The target was RNA polymerase subunit sigma-54, or a portion of it: MKVNVHAVNFAVDGKLVDFVQGRMDKLEKYYDRVVSSDVYLKVEKTSEKENKIVEVKINVPGDDFLVKKQCKTFEEAVELSAESLERLLVKRKEKIRTHI

The starting design was a 94-residue minibinder: SLMSVSEFMDNSFKQGREIAREDLGASEEELRKQRNVLSDVLNEESVSEQEEIIAGLRAAGFDITDREVQAALFLAALENGLDGYMAEYRKLVQ

Modelled complex:
């Protein structure tokens, strides 16, 4: 799918962008009607170690899903976000089958 | 509306952290585990469904950033997940 990575107020590493792209592409196996995703990477202004915020918006026909995670690394937050989206996409696919 | 779904989630992160630290006396490790309780519940809903939740609270006259509203929803979600959240939501908007 098309993945737009938005790093807010910092320079994002190309390896992180590649990880995000690859992880989002795997979501297509759960629901092949996914259109695109927007991934926002933010660092919270805090002294805490868990200051990496990931927000993922997935566009599907007729709706969007939005998940948000905060972890000590972007990679962990992306992975947790993707796991949540897997469940949402399976639920969306099953809901459409039931009501068609 | 005055708040988008993304802003509602941002407030949920902020309020969840405040509630866990101040009301539950959570340690830093517990805060890590509990800070996402409200967002984990909202993550189970589509954007359209979250927009309906926001609209329902607003129509019932609540400031949806209000700590008391978020505390009630957070405690219900902590105890019973999405089912608890939705039951408390329905009480608030009836």
């Amino acid at each position: 799918m098309k993945v737009n990575v938005h790093a807010v107020n910092f320079a994002v590493d190309g390896k992180l962008v590649d990880f995000v792209q690859g992880r989002m592409d795997k979501l297509e196996k759960y629901y092949d009607r996914v259109v695109s995703s927007d991934v926002y990477l933010k660092v919270e202004k805090t002294s805490e170690k868990e200051n990496k915020i990931v927000e993922v918006k997935i566009n599907v026909p007729g709706d969007d899903f939005l998940v948000k995670k905060q972890c000590k690394t972007f990679e962990e937050a992306v992975e947790l976000s993707a796991e949540s989206l897997e469940r949402l996409l399976v639920k969306r696919k099953e809901k459409i089958r039931t009501h068609i | 509306s005055l708040m988008s779904v993304s802003e509602f989630m941002d407030n949920s992160f902020k309020q969840g952290r405040e509630i866990a630290r101040e009301d539950l006396g959570a340690s830093e490790e517990e805060l890590r585990k509990q800070r996402n309780v409200l967002s984990d519940v909202l993550n189970e809903e589509s954007v359209s469904e979250q927009e309906e939740i926001i609209a329902g609270l607003r129509a019932a006259g609540f400031d949806i950033t209000d700590r008391e509203v978020q505390a009630a929803l957070f405690l219900a979600a902590l105890e019973n997940g999405l089912d608890g959240y939705m039951a408390e939501y329905r009480k608030l908007v009836q």

All structures and binding changes described here were computed predictions, not measurements.

With F13D+R21Y+R35M, the binder was predicted to bind less tightly than the starting design, our initial template, meaning the best design so far. Binder R21 and R35 had formed salt bridges with target E48 and E50, while F13 had no stable partner. Removing two positive charges near those glutamates may have hurt, but the mutant could not be placed reliably on the target.

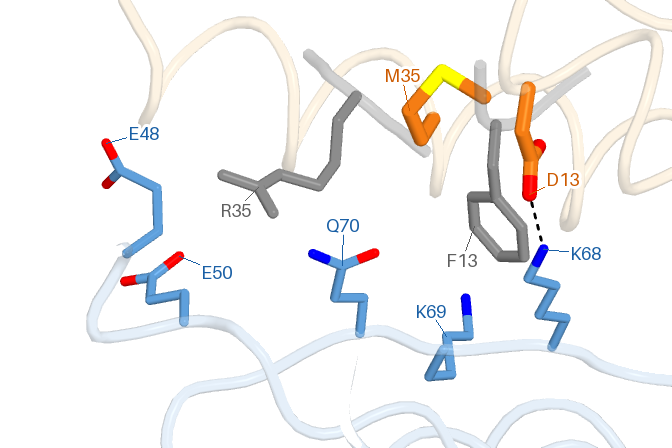
R35M and F13D near target E48, E50, K68, K69 and Q70, with old side chains gray, new ones orange and target residues blue. Dashes in these pictures mark polar contacts in a single prediction; the discussion ignores those that don't recur across predictions.

The binder bearing D10V+S48R+E49L fell far below the template in predicted binding. Binder D10 and E49 had paired with target K68 and K95, and S48 had hydrogen-bonded to target D63. Valine and leucine cannot form salt bridges, and arginine is much bulkier than serine. Any of these could have mattered, and no dependable structure emerged to distinguish them.

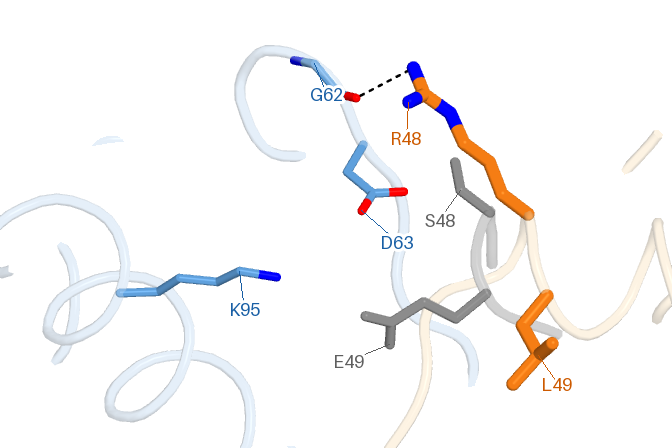
S48R and E49L beside target G62, D63 and K95.

Under S46D, modelled binding was much worse. Binder S46, in a loop between helices, had hydrogen-bonded to target D63 and rested against F65. The mutant's position was uncertain, but aspartate would replace a hydrogen bond donor with a negative charge beside an acidic partner, a plausible mismatch.

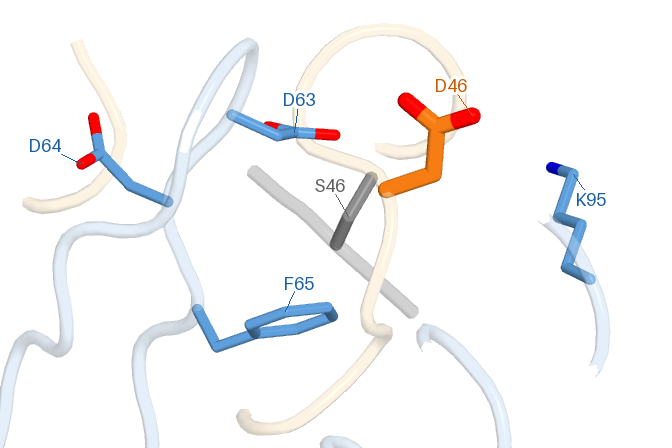
S46D overlaid on the template's pose, with target D63, D64, F65 and K95.

Next came F13S+R35N+D40Q: predicted binding worsened. On the binder's second helix, R35 had paired with target E50, and D40 with target K69. Neutral amides can hydrogen-bond but cannot preserve those charge pairs. The new contacts were unresolved, and a contribution from F13S could not be excluded.

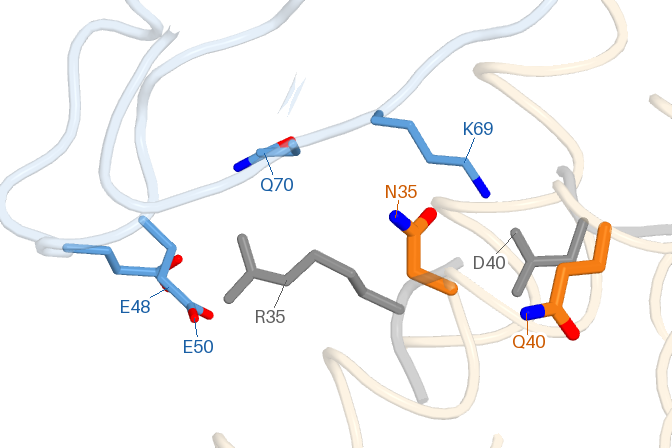
R35N and D40Q with target E48, E50, K69 and Q70.

With V5M+M9I+R35T, the binder was expected to bind far less tightly. In its first helix, V5 had grazed target L66, and M9 had lain against L66 and K68. Branched isoleucine might fit there less readily than flexible methionine, and R35T again removed the charge that paired with target E50. Without a trustworthy complex, both explanations remained tentative.

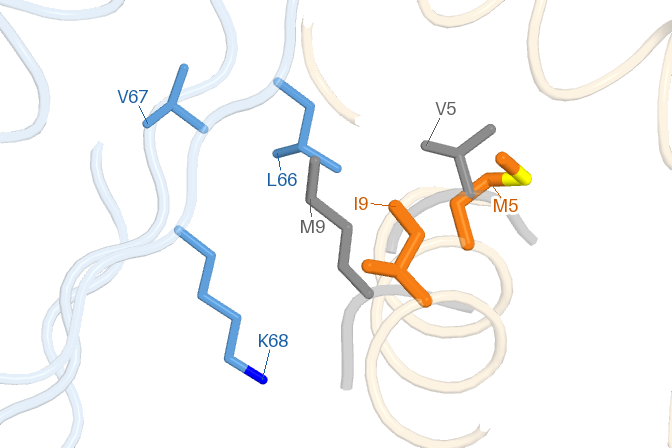
M9I and V5M alongside target L66, V67 and K68.

The binder bearing S46E underperformed the template in the prediction. No clear binding arrangement emerged, but glutamate, like aspartate, would put an acid where serine had bonded to target D63. The penalty was smaller than for S46D, perhaps because a longer side chain could move its charge farther away.

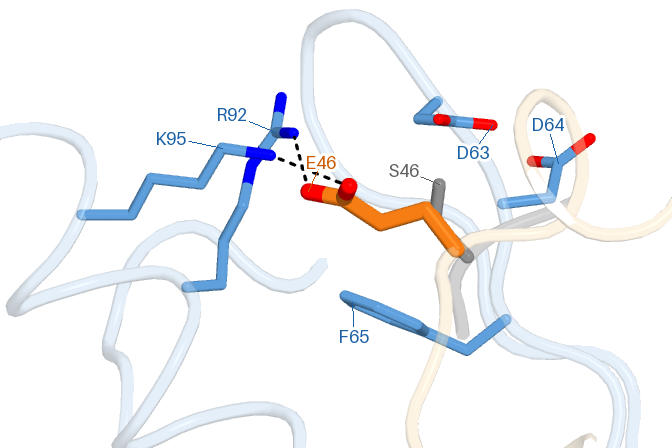
S46E among target D63, D64, F65, R92 and K95.

Under F13V+D40T+S48D, computed binding was much worse. D40T removed the charge that had paired with target K69, while S48D put an acid in place of another serine bonded to target D63. Repulsion there seemed plausible, although the mutant's placement was unreliable and the three effects could not be separated.

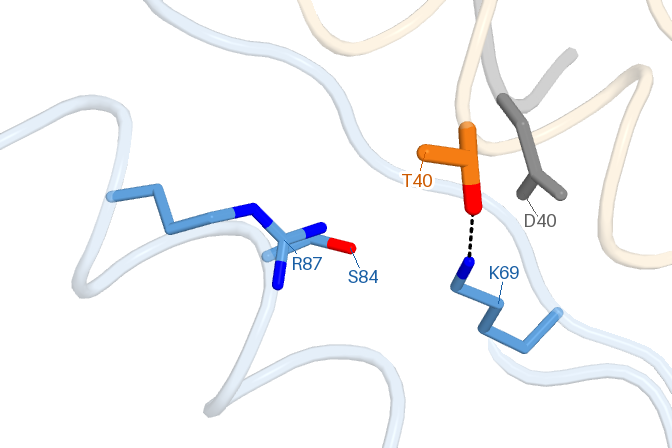
D40T near target K69, S84 and R87.

For S39A, predicted binding held. Binder S39, on the second helix, had only brushed target K68, and alanine did the same. The hydroxyl apparently contributed little, and the starting design remained the template.

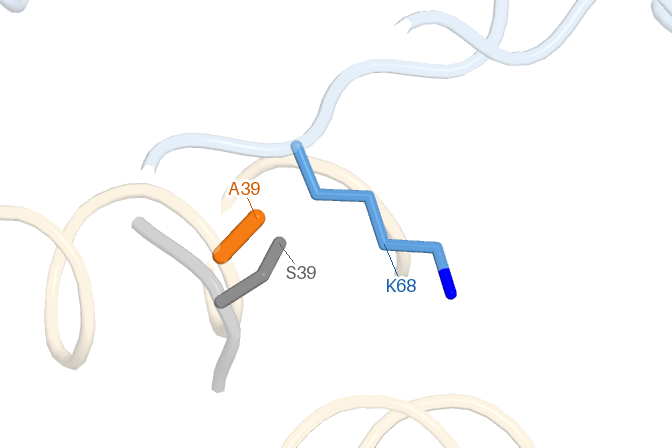
S39A next to target K68.

With D10I+E28R+N43I, the binder was predicted to bind much less tightly. Binder D10 had formed a salt bridge with target K68, N43 had sat against target V67, and E28 had made no lasting contact. The isoleucines removed polar groups facing a target strand, a possible cost, but the mutant's contacts could not be established.

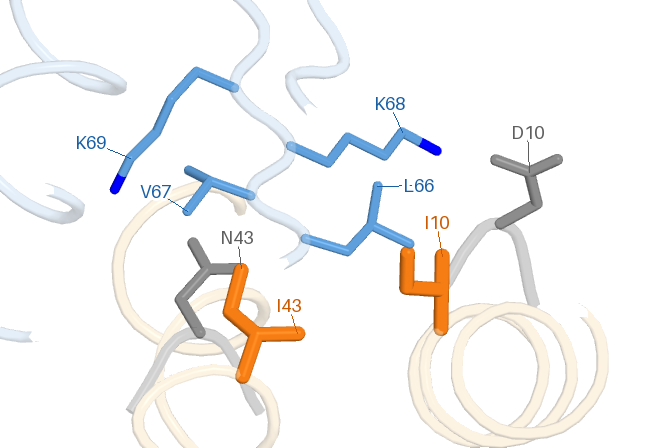
N43I and D10I along target L66, V67, K68 and K69.

The binder bearing E45L far outperformed the template in predicted binding and replaced it. In the binder's loop, E45 had lightly touched target F65, L88 and K91, whereas leucine only grazed L88, so direct packing hardly explained the gain. Removing a charge from partly hydrophobic surroundings may have helped the binder settle. Elsewhere, binder N43 gained a hydrogen bond to the backbone of target K68, and binder L2 met target K57.

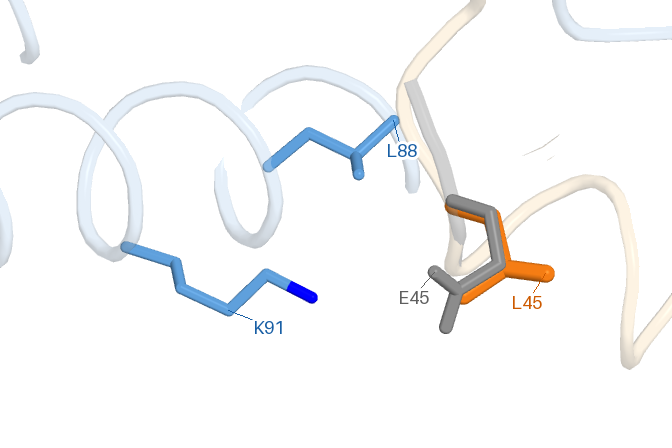
E45L with target L88 and K91.

Under D40Y, added to the E45L template, modelled binding was essentially unaffected. Tyrosine lost the salt bridge to target K69 and found no regular partner, and binder R32 lost its bridge to target E50. Meanwhile, binder S6 gained hydrogen bonds to target K68. The bridges were either dispensable or offset by such gains, and the mutation was not kept.

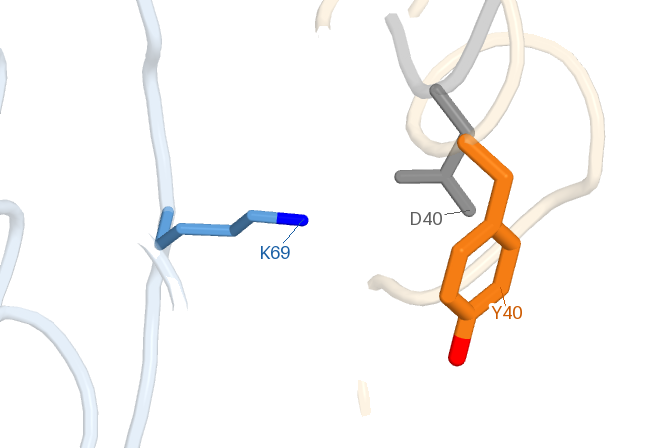
D40Y beside target K69.

Then came S46K: predicted binding worsened sharply. Lysine formed a salt bridge with target D63, but lost serine's contact with F65 and approached the positive target R92. Binder N43, E44 and S48 also lost backbone-involving hydrogen bonds to target K68, K91 and D63, respectively. Together with the acidic mutants, this suggested that the site suited a small, neutral hydroxyl better than either charge.

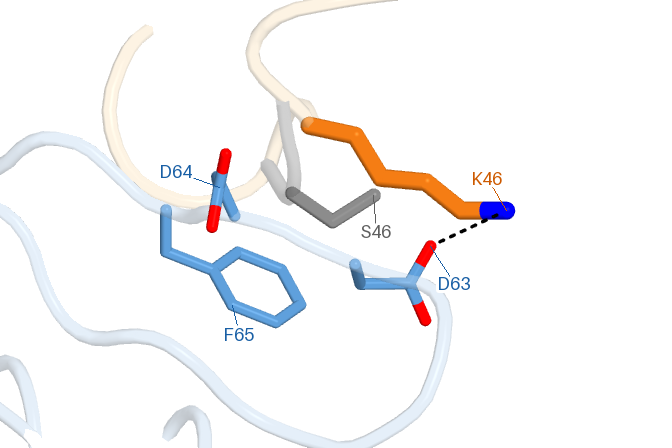
S46K against target D63, D64 and F65.

With D10W, the binder was expected to bind less tightly. Binder D10 had paired with target K68 while lying near the like-charged target E55. Tryptophan removed both interactions and leaned on target I53 instead. The salt bridge was apparently worth more than the new packing and the relief from repulsion.

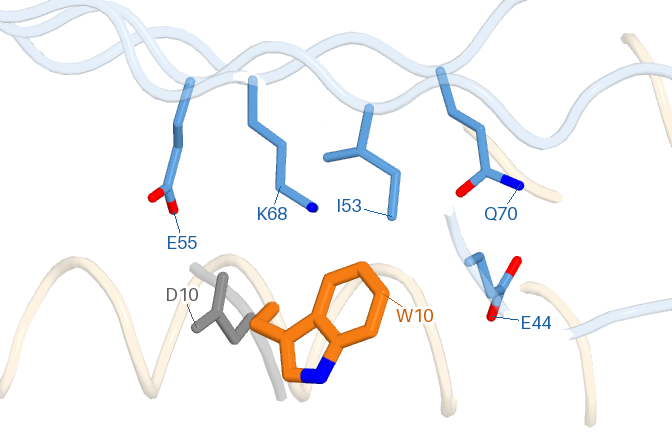
D10W amid target E44, I53, E55, K68 and Q70.

The binder bearing E49K trailed the template in computed binding. On its third helix, E49 had only skimmed target K91, and lysine made no consistent contact. Binder E44 lost its backbone hydrogen bond to K91, and binder R32 its bridge to target E50. Reversing the charge near a target lysine may have disturbed the fit.

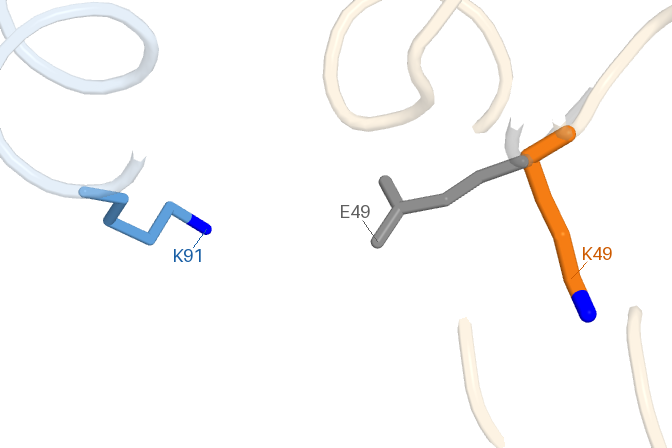
E49K and target K91.

Under M9V+R32N+S48K, predicted binding was far worse. Binder V9 contacted target L66 as well as K68, while N32 touched target E50 without the former salt bridge. Binder K48 kept the backbone bond to target D63 but traded serine's side-chain bond for one to the backbone of target G62. Binder E44 also lost its bond to target K91. The replacements seemed poor substitutes, though no single mutation could be blamed.

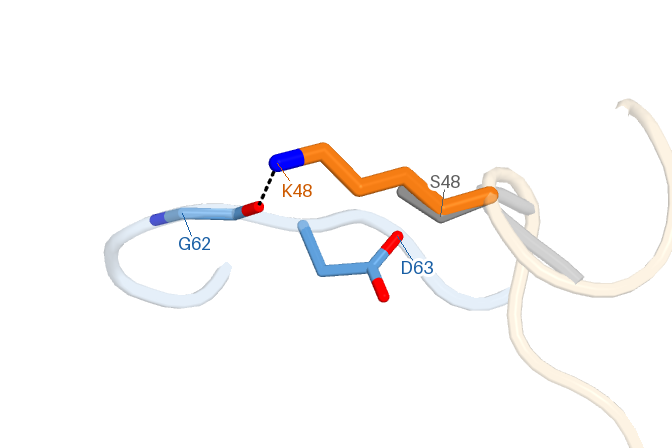
S48K beside target G62 and D63.

In the case of L24M+A71K+M86L, predicted binding improved, and this mutant became the template. Binder positions 24 and 71 had no persistent target contact before or after. On the fifth helix, L86 packed against target I100, which methionine had not engaged. Binder S6 gained hydrogen bonds to target K68, and binder E44 one to target S84, while binder L2, F13 and R35 lost contacts with target K57, Q70 and E48. The hydrophobic pairing at I100 offered a reasonable explanation, but M86L was never tested alone.

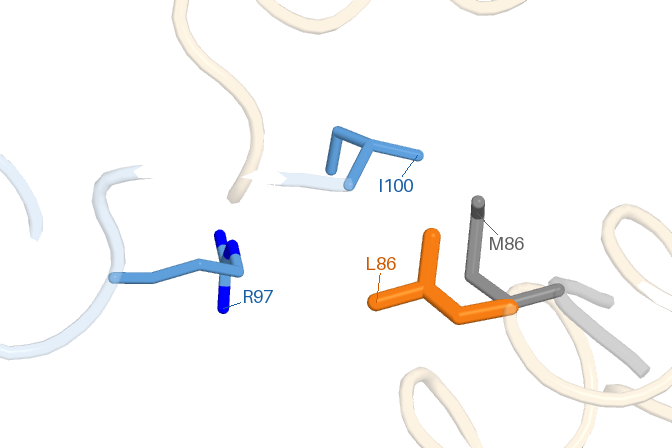
M86L near target R97 and I100.

With V37I, the binder was predicted to bind about as tightly as the new template, which was retained. Neither side chain at this second-helix position engaged the target. Hydrogen bonds shifted elsewhere, with little apparent net effect: binder S6 and S39 gained bonds to target E55 and K68, while binder E44 lost those to target S84 and K91.

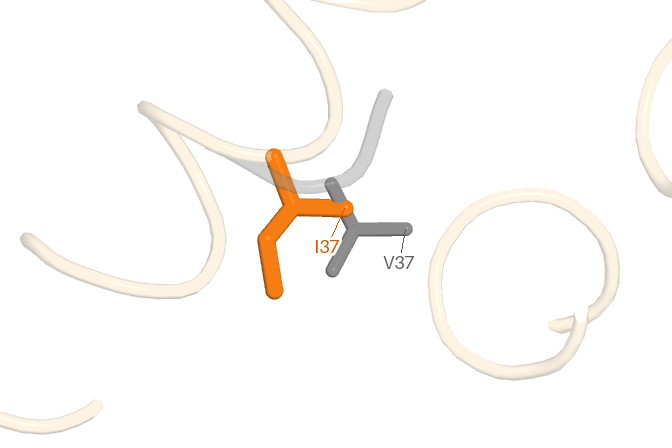
V37I, with no target residue near enough to be drawn.

As for M9R, modelled binding worsened. Binder M9 had nestled against target L66 and K68. Arginine still touched L66 and hydrogen-bonded to its backbone, but target K68 lost its hydrogen bonds to binder S6 and its salt bridge to binder D10. A positive charge beside that lysine may have upset the network, and a restored bridge from binder D40 to target K69 evidently did not compensate.

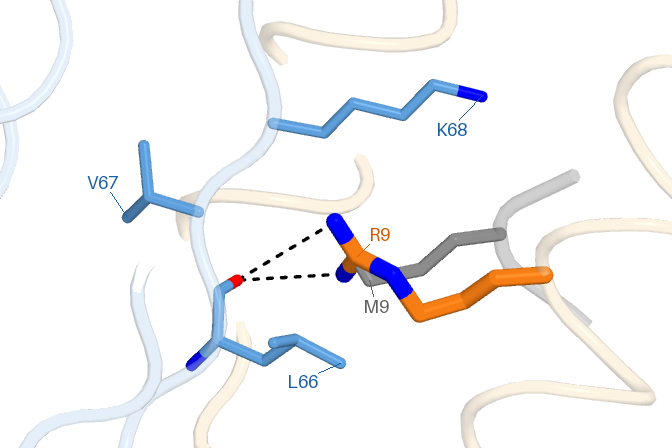
M9R along target L66, V67 and K68.

The best design overall carried L24M+E45L+A71K+M86L, had a confidently modelled interface, and was predicted to bind far better than the start: SLMSVSEFMDNSFKQGREIAREDMGASEEELRKQRNVLSDVLNELSVSEQEEIIAGLRAAGFDITDREVQKALFLAALENGLDGYLAEYRKLVQ

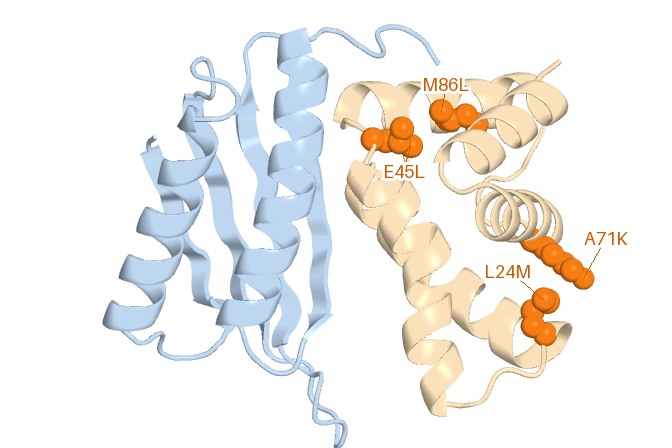
The final complex, with the target pale blue, the binder pale orange and side chains that differ from the start as orange spheres.

What the predictions favored, then, was a binder that followed the target strand from D63 to K68. At one end, binder S46 and S48 offered small hydroxyls to target D63, while binder V47 bonded backbone to backbone with target D64 and packed against F65. Farther along, binder M9 and F13 supplied nonpolar surface around target K68, with hydrogen bonds from binder S6 and N43 and a negative charge from D10.

Beside that strand, the favored design had leucine rather than glutamate at binder position 45, and acids at 44 and 49 to meet target R87 and R97. The hydrophobic side chains of binder I53, L86 and Y89 gathered around target I100. Binder positions 37, 39 and 40 each tolerated the single mutation tried.

The predictions argued against either charge at binder position 46, a positive charge at 9 or 49, and giving up the acid at 10. Charged replacements at 48 also fared poorly, though only tested in combination. A new salt bridge or hydrogen bond was no guarantee of better predicted binding when it came at the expense of the network around target D63 and K68.